The starting design is an antibody Fv that sits across a short helix of its target, a pyridoxamine 5'-phosphate oxidase putative domain-containing protein from Actinomycetota.

Target sequence: MAQVIEENGELVIRLSLREKIFALHGNPRAKAVDLIATTESENPWSKEVLRGVRAPGTGIPYLVLLGTMRFKSGKDFTAIYKRGPVRIYEFKAGEFKRWVVSI

Starting design: VH: EVQLVESGGGLVQPGGSLRLSCAASGFTSSTYFSNWVRQAPGKGLEWVGQIEPSNYDATTHYAESVKGRFTISRDDSKNSLYLQMNSLKTEDTAVYYCARIDYKNGIFFLYWGQGTTVTVSS VL: DIVMTQTPLSLSVTPGQPASISCKSSQSLYFLGLFNVLNWVLQKPGQSPQRLIYEASNRDSGVPDRFSGSGSGTDFTLKISRVEAEDVGVYYCMQDLDTITFGQGTKLEIK

This is the structural model for those sequences.
């Protein structure tokens, strides 16, 4: 399962081999100094959490959402498994506006 | 029709260096993960390391036993995978295989080369 | 790291008799709630490894139907319903969920 780690001033989502294939993306990285908020949600499969359309990645409602969610002003990376809680990482700069990761 | 061919093996003294190559031909997949796997004489298979696709920034991963001494690289223009081995030890003596995981049309494929032998001996 | 543990480490089988090999993983290989990322690989004498089974139970192309895989999560089994002389070699379970790791191998011999 995807895990967020910190190394050398960066936050990294550590993806397994199979996760990278289904996400169509390598390990997402962000500068730790760009992190502005973390929050949690018990309802990751909701419009309060998810935004945009999946492009690219793998999605099966309520089972997996793994990859990039694109919207008008940017994109989020999601690694969501089943109906469990997620942690939401919000960034002021970098490739993704947010990471949404199952915990 | 698809083929992986390793080369560059040989005899080297402890502390020496050697560079292995793996040439790929006949492959059409653009998303593939390339690995080095070794087998010491009379022993089982041991994963050595992996390099991700170039569009994943060609990130590398290594077994703890070789980390800091071995470097994997790729050259997509030559369809080649490399293993630079430095500070070699006698326990690095093995047949080295390249192994490739391709994802194509919803199917995972696993391909192996024939291996190249590395002997680290005084 | 995902540790793979195989038993037995060797088998000596009379031709025509069944064989069974167990593999246990230190972590669940059941990925996305959909499939088990467990492979069985055979290395015949003097040859490179070749995959027999993927996703725990699917035979690769050209693999005889006397080979079958089963199991889920952390416990997996390879069965050969009737061992033939061509089946000799070393069998490895292999996960490719997160990097690659192998079991210790099971040497199959004909007695």

Binder residues carry H: or L: for the heavy or light chain and are numbered sequentially along each chain, not by an antibody scheme. Target residues have no prefix. The helix runs from L17 to F22 and offers both charged and hydrophobic side chains. H:E52 forms a salt bridge with K20, and L:D96 forms one with R18. H:F33 lies against L17, K20 and I21, while CDR-L1 covers F22 and reaches the neighbouring strands. Nothing here comes from a binding experiment: every structure and outcome is a prediction. Each mutant is compared with the parent sequence, meaning the best design up to that point.

What does H:Y56E do in CDR-H2? It is predicted to diminish binding and is dropped. The tyrosine lies along K20 and the loop residues L24, H25 and G26, hydrogen bonding to the backbone of K20 and H25. Glutamate keeps only the contact with K20, and the hydrogen bond from framework residue H:H61 to K20 also disappears. A narrow, charged side chain probably cannot cover this loop as a ring does.

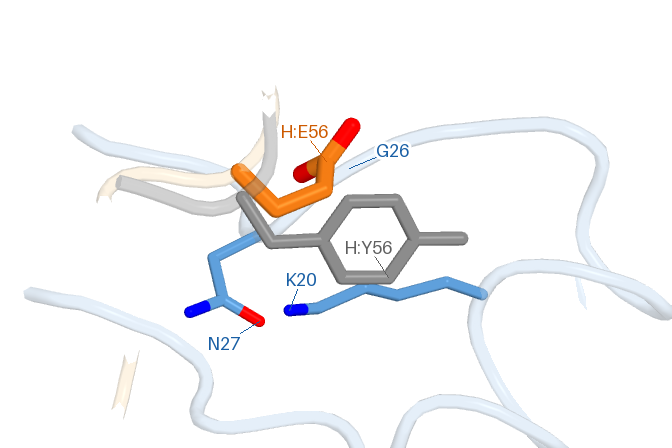
H:Y56E near K20, G26 and N27, with the earlier binder laid onto the new pose, the old side chain gray, the new one orange and target residues blue. Only one of the repeated predictions is pictured each time, with dashes for its possible hydrogen bonds; the text follows the consensus of the predictions, so the two can differ.

How does L:D98E fare in CDR-L3? Predicted binding is about the same, and the parent sequence stays. Glutamate preserves the aspartate's salt bridge to R14 and its contact with S16, adding a backbone hydrogen bond with L17. Either length of acidic side chain seems to serve here.

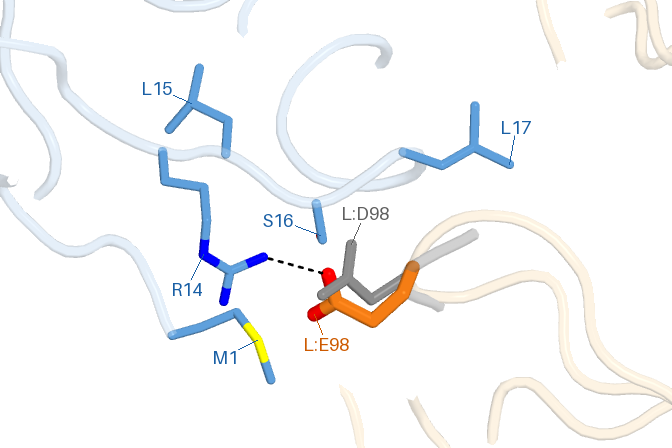
L:D98E beside target residues R14, S16 and L17.

What follows when H:E52Q turns a CDR-H2 acid into an amide? The substitution is predicted to diminish binding and is not kept. Glutamate rests against K20 and pairs with its charge, which neutral glutamine cannot do. That explanation is tentative, because this mutant cannot be placed reliably on the target.

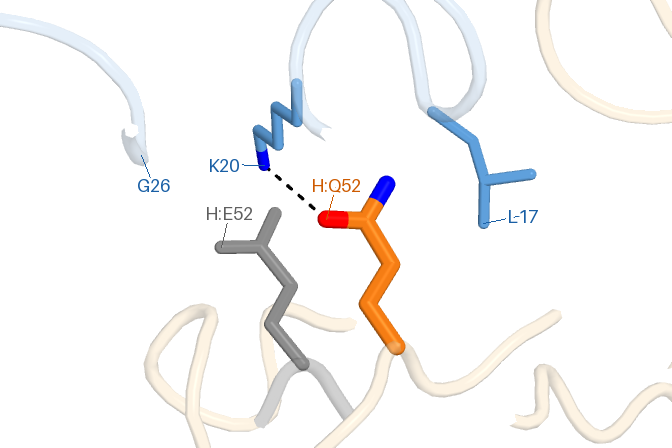
H:E52Q with target residues L17, K20 and G26.

What is the effect of L:F31R/L:L32P/L:D98Q? The set is predicted to diminish binding, leaving the parent sequence in place. In CDR-L1, arginine trades the phenylalanine's packing across R18, E19 and F22 for a salt bridge to E19 and contacts with M1. Proline only grazes M1 and Y81, where leucine meets F22, V64 and Y81. Glutamine reduces the R14 salt bridge to a hydrogen bond. Uncovering F22 is a plausible cost, though no single substitution can be blamed.

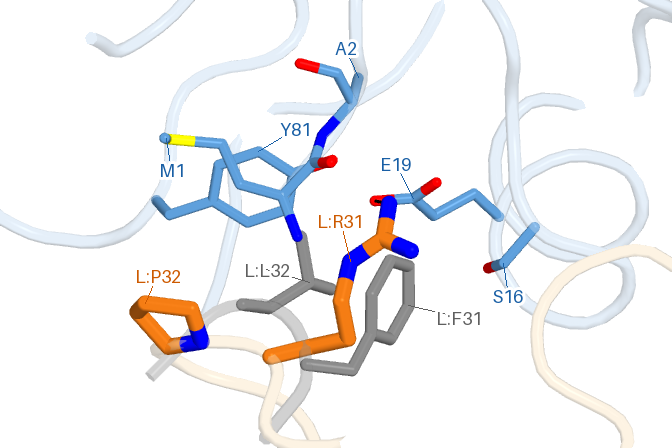
L:F31R/L:L32P near M1, E19 and Y81, with the earlier binder superimposed on the new pose.

What happens with H:F108L in CDR-H3? It is predicted to boost binding and enters the parent sequence. Phenylalanine contacts R18, I21 and F22, whereas leucine keeps R18 and I21 and lets go of F22. The contacts alone do not explain the gain, but a smaller hydrophobic side chain may fit this face of the helix more comfortably.

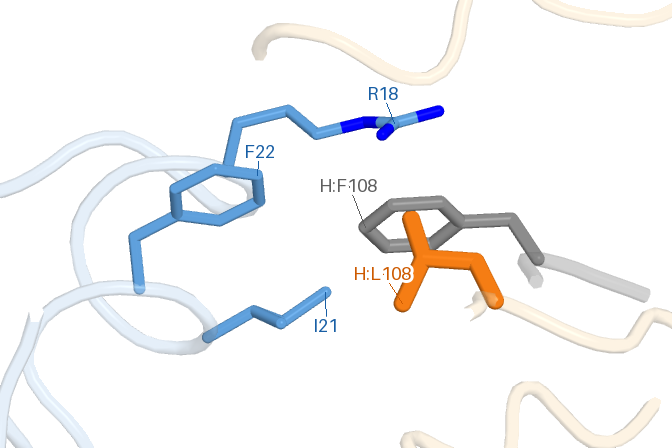
H:F108L against target residues R18, I21 and F22.

How does the design respond when H:Y56F removes a hydroxyl? The change is predicted to boost binding and is carried forward. The hydrogen bonds to the K20 and H25 backbone vanish, yet the ring still covers K20, L24, H25 and G26. Taken with the glutamate result, this suggests that the ring is what matters. A partly buried hydroxyl may not repay the cost of leaving water, even when it finds partners.

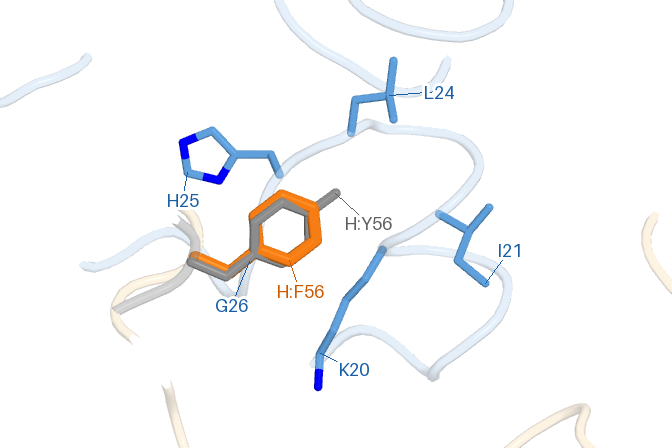
H:Y56F alongside K20, L24, H25 and G26 of the target.

What comes of L:L34G/L:D96G? The pair is predicted to diminish binding sharply and is discarded. In CDR-L1, L:G34 gives up the leucine's contact with L63. In CDR-L3, L:G96 loses both the salt bridge and the backbone hydrogen bond to R18, although L:E55 now pairs with that arginine. Losing the aspartate's charge is a likely cause, but the missing leucine and the flexibility of glycine may contribute too.

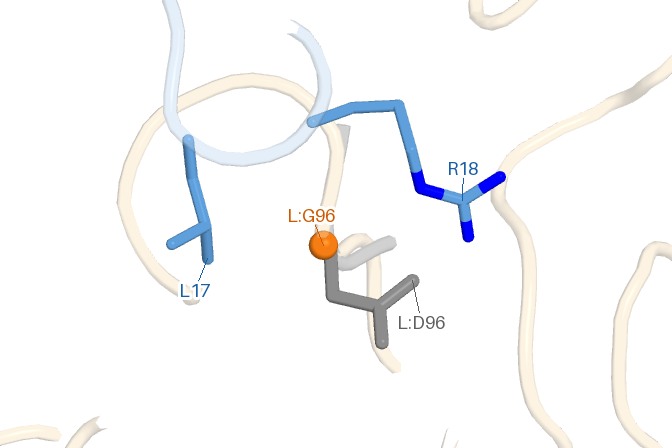
L:D96G next to target residues L17 and R18.

Where does L:F31E/L:F35L leave the design? Predicted binding holds roughly level, so the parent sequence is retained. Both CDR-L1 positions lose their contact with F22. The glutamate gains a hydrogen bond to S16 and a salt bridge to R18 but sits near the like charge of E19, and the leucine settles against R18. The new polar contacts may just offset the repulsion and the lost aromatic packing.

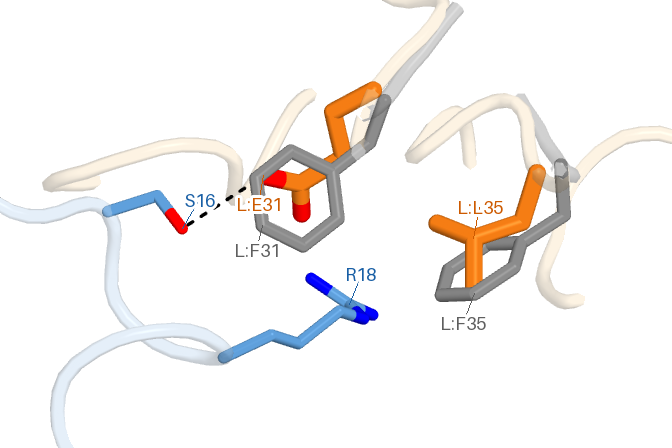
L:F31E/L:F35L near S16 and R18, with the earlier binder overlaid on the new pose.

What does H:G106Y/L:F35I/L:T99D bring? This mutant is predicted to boost binding and becomes the parent sequence. In CDR-H3, tyrosine brushes the strand residues G57 and T58, where glycine makes no lasting contact. Isoleucine only skims R18 and F22, replacing firmer packing on F22, and L:D99 in CDR-L3 stays as marginal to L17 as the threonine. Such light contacts neither explain the gain nor show which substitution supplies it.

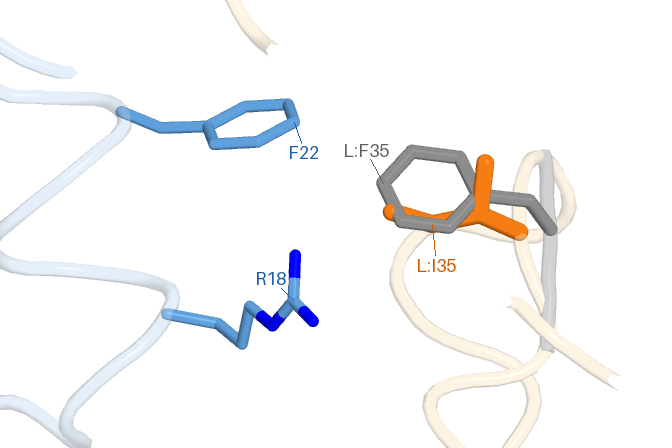
L:F35I with target residues R18 and F22.

What if H:L108F is made in this new background? It is predicted to diminish binding, so leucine stays. The ring regains F22 while keeping R18 and I21. Leucine is thus preferred in both directions of the swap, a reminder that touching more of the target need not mean fitting it better.

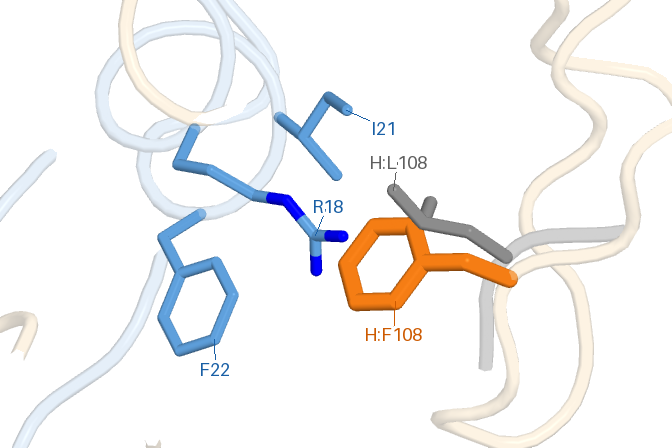
H:L108F facing R18, I21 and F22 of the target.

How does L:L32F/L:D96P turn out? The combination is predicted to diminish binding and is set aside. L:F32 meets F22, V64 and Y81 just as leucine does. Proline, however, loses the aspartate's salt bridge and backbone hydrogen bond to R18. The binder shifts, with H:L108 leaving R18 and H:Y103 reaching F22 and T58. The contacts point toward the proline, although its effect is not isolated.

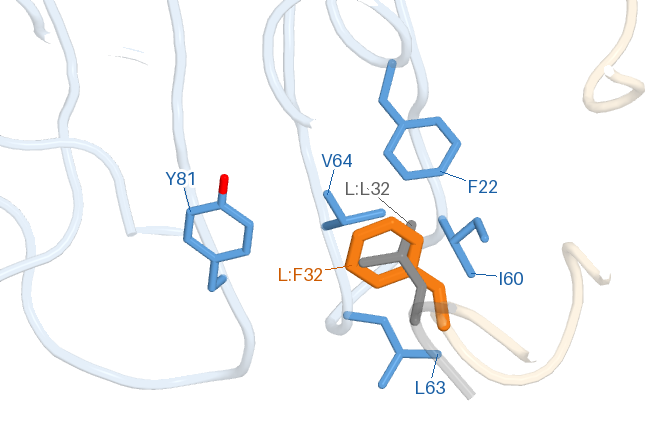
L:L32F among F22, V64 and Y81, with the earlier binder laid over the new pose.

What does H:E52Q do to the current parent sequence? Again it is predicted to diminish binding, and glutamate is retained. This time the contacts can be read: glutamine still lies against K20 but forms no salt bridge, while L:L34 picks up I60. Because the acid and amide are so alike in size, the charge is very likely what counts.

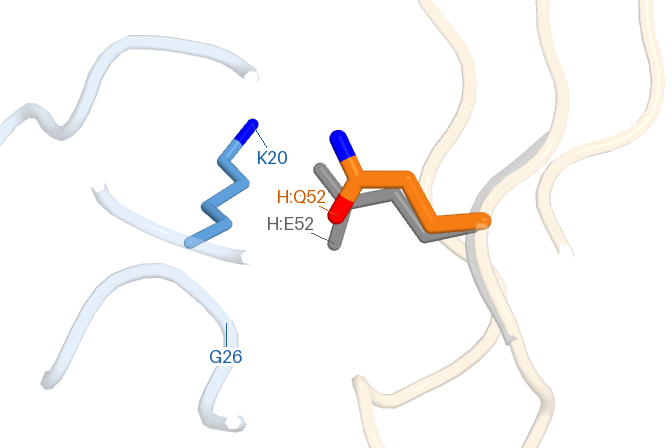
H:E52Q beside target residues K20 and G26.

What results from H:F56N/L:F31L? The pair is predicted to diminish binding greatly and goes no further. Asparagine keeps H25 and G26 and hydrogen bonds to the G26 backbone, but it abandons K20 and L24. Leucine holds R18 and F22 without E19, and L:D96 loses its backbone hydrogen bond to R18. The result fits a preference for a ring at H:56, though both substitutions may share the cost.

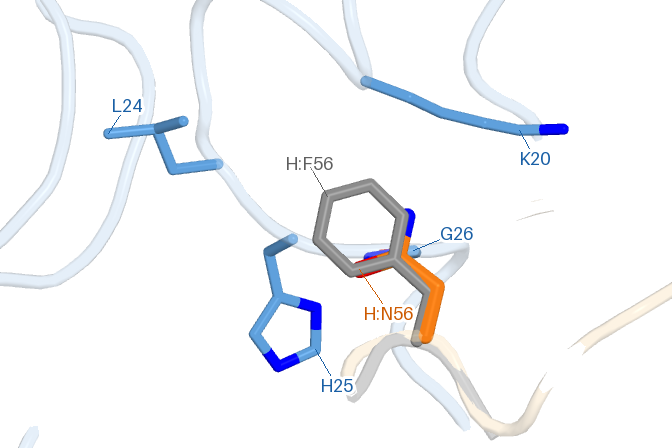
H:F56N with K20, L24, H25 and G26 of the target.

And H:Y106D/L:I35E/L:L97V? Binding is predicted to change little, and none of them is adopted. Aspartate gives up the tyrosine's faint contact with G57 and T58. L:E35 touches F22 and forms a salt bridge with R18, which also pairs with L:E55. Valine loses the leucine's packing against R18 but preserves the backbone hydrogen bonds to S16, L17 and R18, while the one from L:D96 is lost. Gains and losses around R18 appear to cancel.

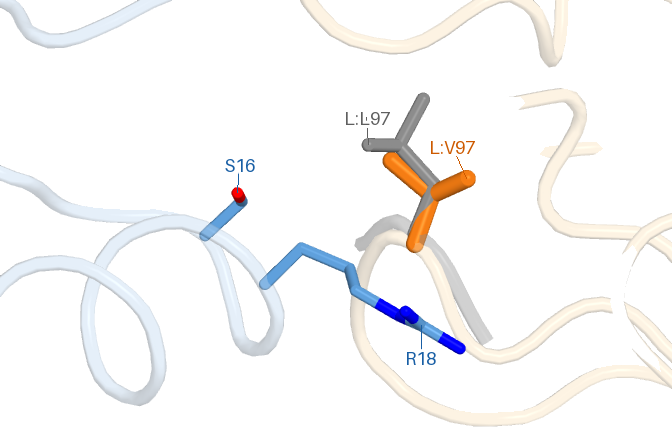
L:L97V near target residues S16 and R18.

What is the outcome of H:Y103F/L:V37A? Together they are predicted to boost binding, and both join the parent sequence. The CDR-H3 ring contacts I21 and L24 with or without its hydroxyl, and alanine in CDR-L1 meets R18 as valine does. Elsewhere, H:F33 gains contact with K20 and H:Y106 with T58. Trimming these side chains may let the binder seat more closely, but their contributions cannot be separated.

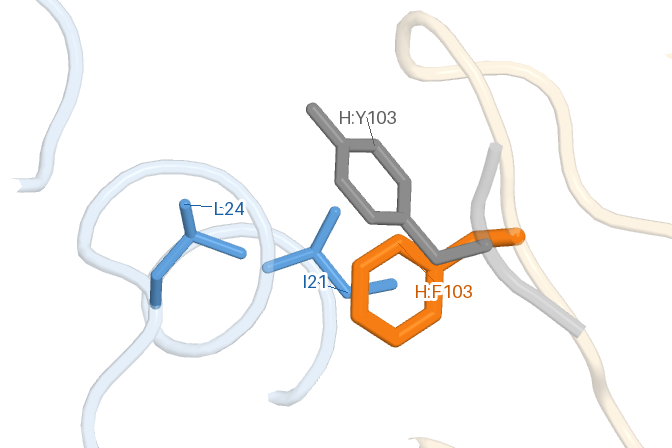
H:Y103F against target residues I21 and L24.

How does H:F33W/L:E55Q/L:L97I compare? It is predicted to diminish binding by a wide margin and is rejected. In CDR-H1, tryptophan keeps L17 and I21 but loses K20. The CDR-L2 residue L:55 remains at the fringe of R18, and isoleucine reproduces the leucine's contacts. These modest differences do not account for so large a drop. The bulkier ring, the lost charge near R18 and the branching of isoleucine are all candidates.

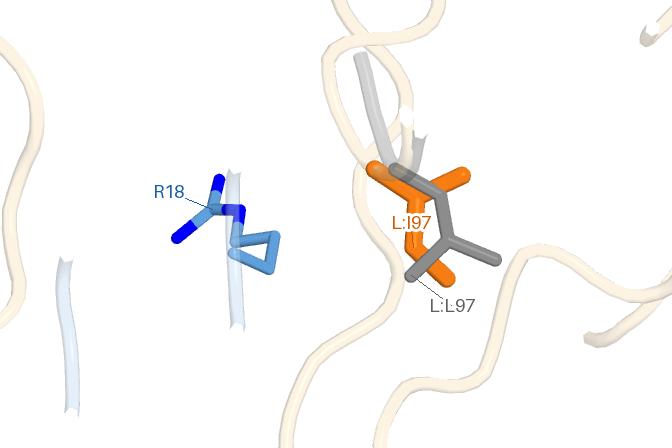
L:L97I beside target residue R18.

What happens with H:E52Q/H:I101V/L:F31G? This mutant is predicted to diminish binding severely, so the parent sequence stands. The salt bridge to K20 goes, along with the hydrogen bond from H:H61. Valine in CDR-H3 loses a slight contact with L17, and glycine removes the ring spanning R18, E19 and F22. H:E52Q alone costs less in earlier backgrounds, which suggests that the other substitutions add to the loss.

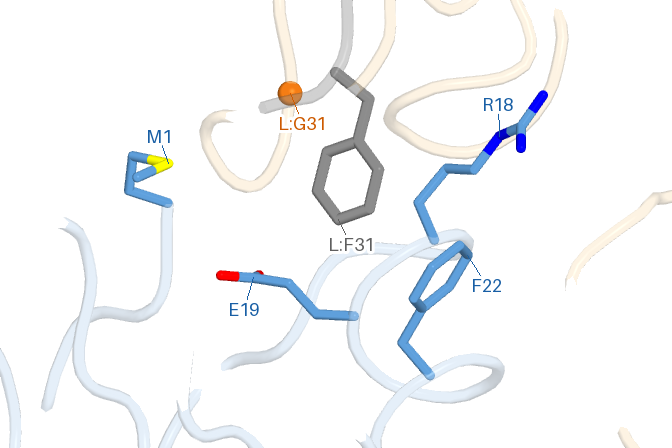
L:F31G with target residues R18, E19 and F22.

What does H:Y106L change? Predicted binding stays much the same, and tyrosine is kept. In the parent sequence, the ring rests on F22 and T58 and hydrogen bonds to T58. Leucine gives up T58 and contacts I21 and F22 instead. Hydrophobic contact with the helix apparently makes up for the lost link to the strand.

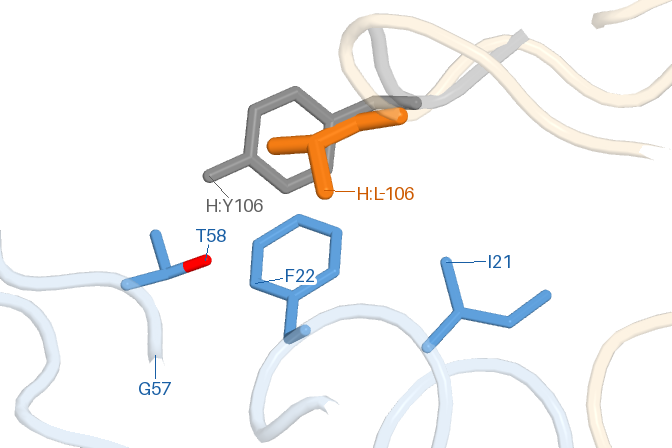
H:Y106L among I21, F22, G57 and T58 of the target.

The best design overall carries H:Y56F/H:Y103F/H:G106Y/H:F108L and L:F35I/L:V37A/L:T99D. Together these substitutions are predicted to boost binding greatly over the start, and the interface is modelled with confidence.

Final design: VH: EVQLVESGGGLVQPGGSLRLSCAASGFTSSTYFSNWVRQAPGKGLEWVGQIEPSNFDATTHYAESVKGRFTISRDDSKNSLYLQMNSLKTEDTAVYYCARIDFKNYILFLYWGQGTTVTVSS VL: DIVMTQTPLSLSVTPGQPASISCKSSQSLYFLGLINALNWVLQKPGQSPQRLIYEASNRDSGVPDRFSGSGSGTDFTLKISRVEAEDVGVYYCMQDLDDITFGQGTKLEIK

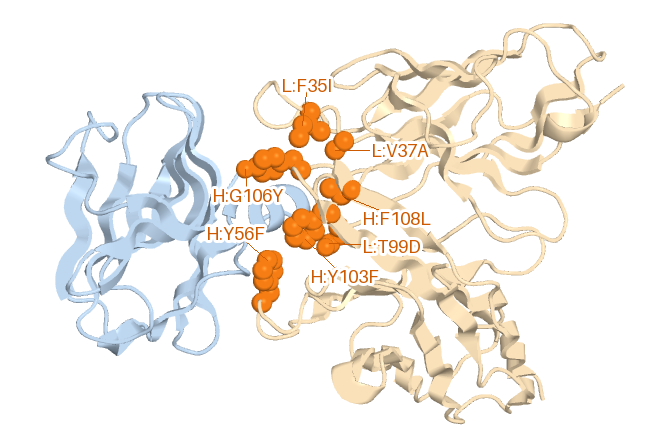
The whole final complex, with the target pale blue, the binder pale orange and side chains that differ from the start shown as orange spheres.

Against this target, the predictions favor a binder that meets the basic residues with acids and surrounds the helix with hydrophobic side chains. The clearest charge preference is glutamate at H:52, opposite K20. Aspartate at L:96, opposite R18, also looks important, although it is only replaced alongside other substitutions. Either acid serves at L:98, opposite R14, and the backbone of L:97 holds the start of the helix.

For packing, the predictions favor phenylalanine at H:56, over K20 and the L24–G26 loop, and leucine rather than phenylalanine at H:108, against R18 and I21. The best design also has phenylalanines at H:33 and H:103 around I21, hydrophobic residues at L:31, L:32 and L:35 around F22, and alanine at L:37, though the evidence for these comes from combined substitutions. H:106 accepts tyrosine or leucine.

The changes to avoid are neutralizing H:E52, putting a small polar or charged residue at H:56 and, less certainly, placing glycine or proline at L:96. Stripping CDR-L1 packing from F22 is also risky, and breaks even only in a mutant that gains a salt bridge to R18. Throughout, predicted binding seems to depend more on matched charges and well-fitting side chains than on extra bulk or extra hydrogen bonds.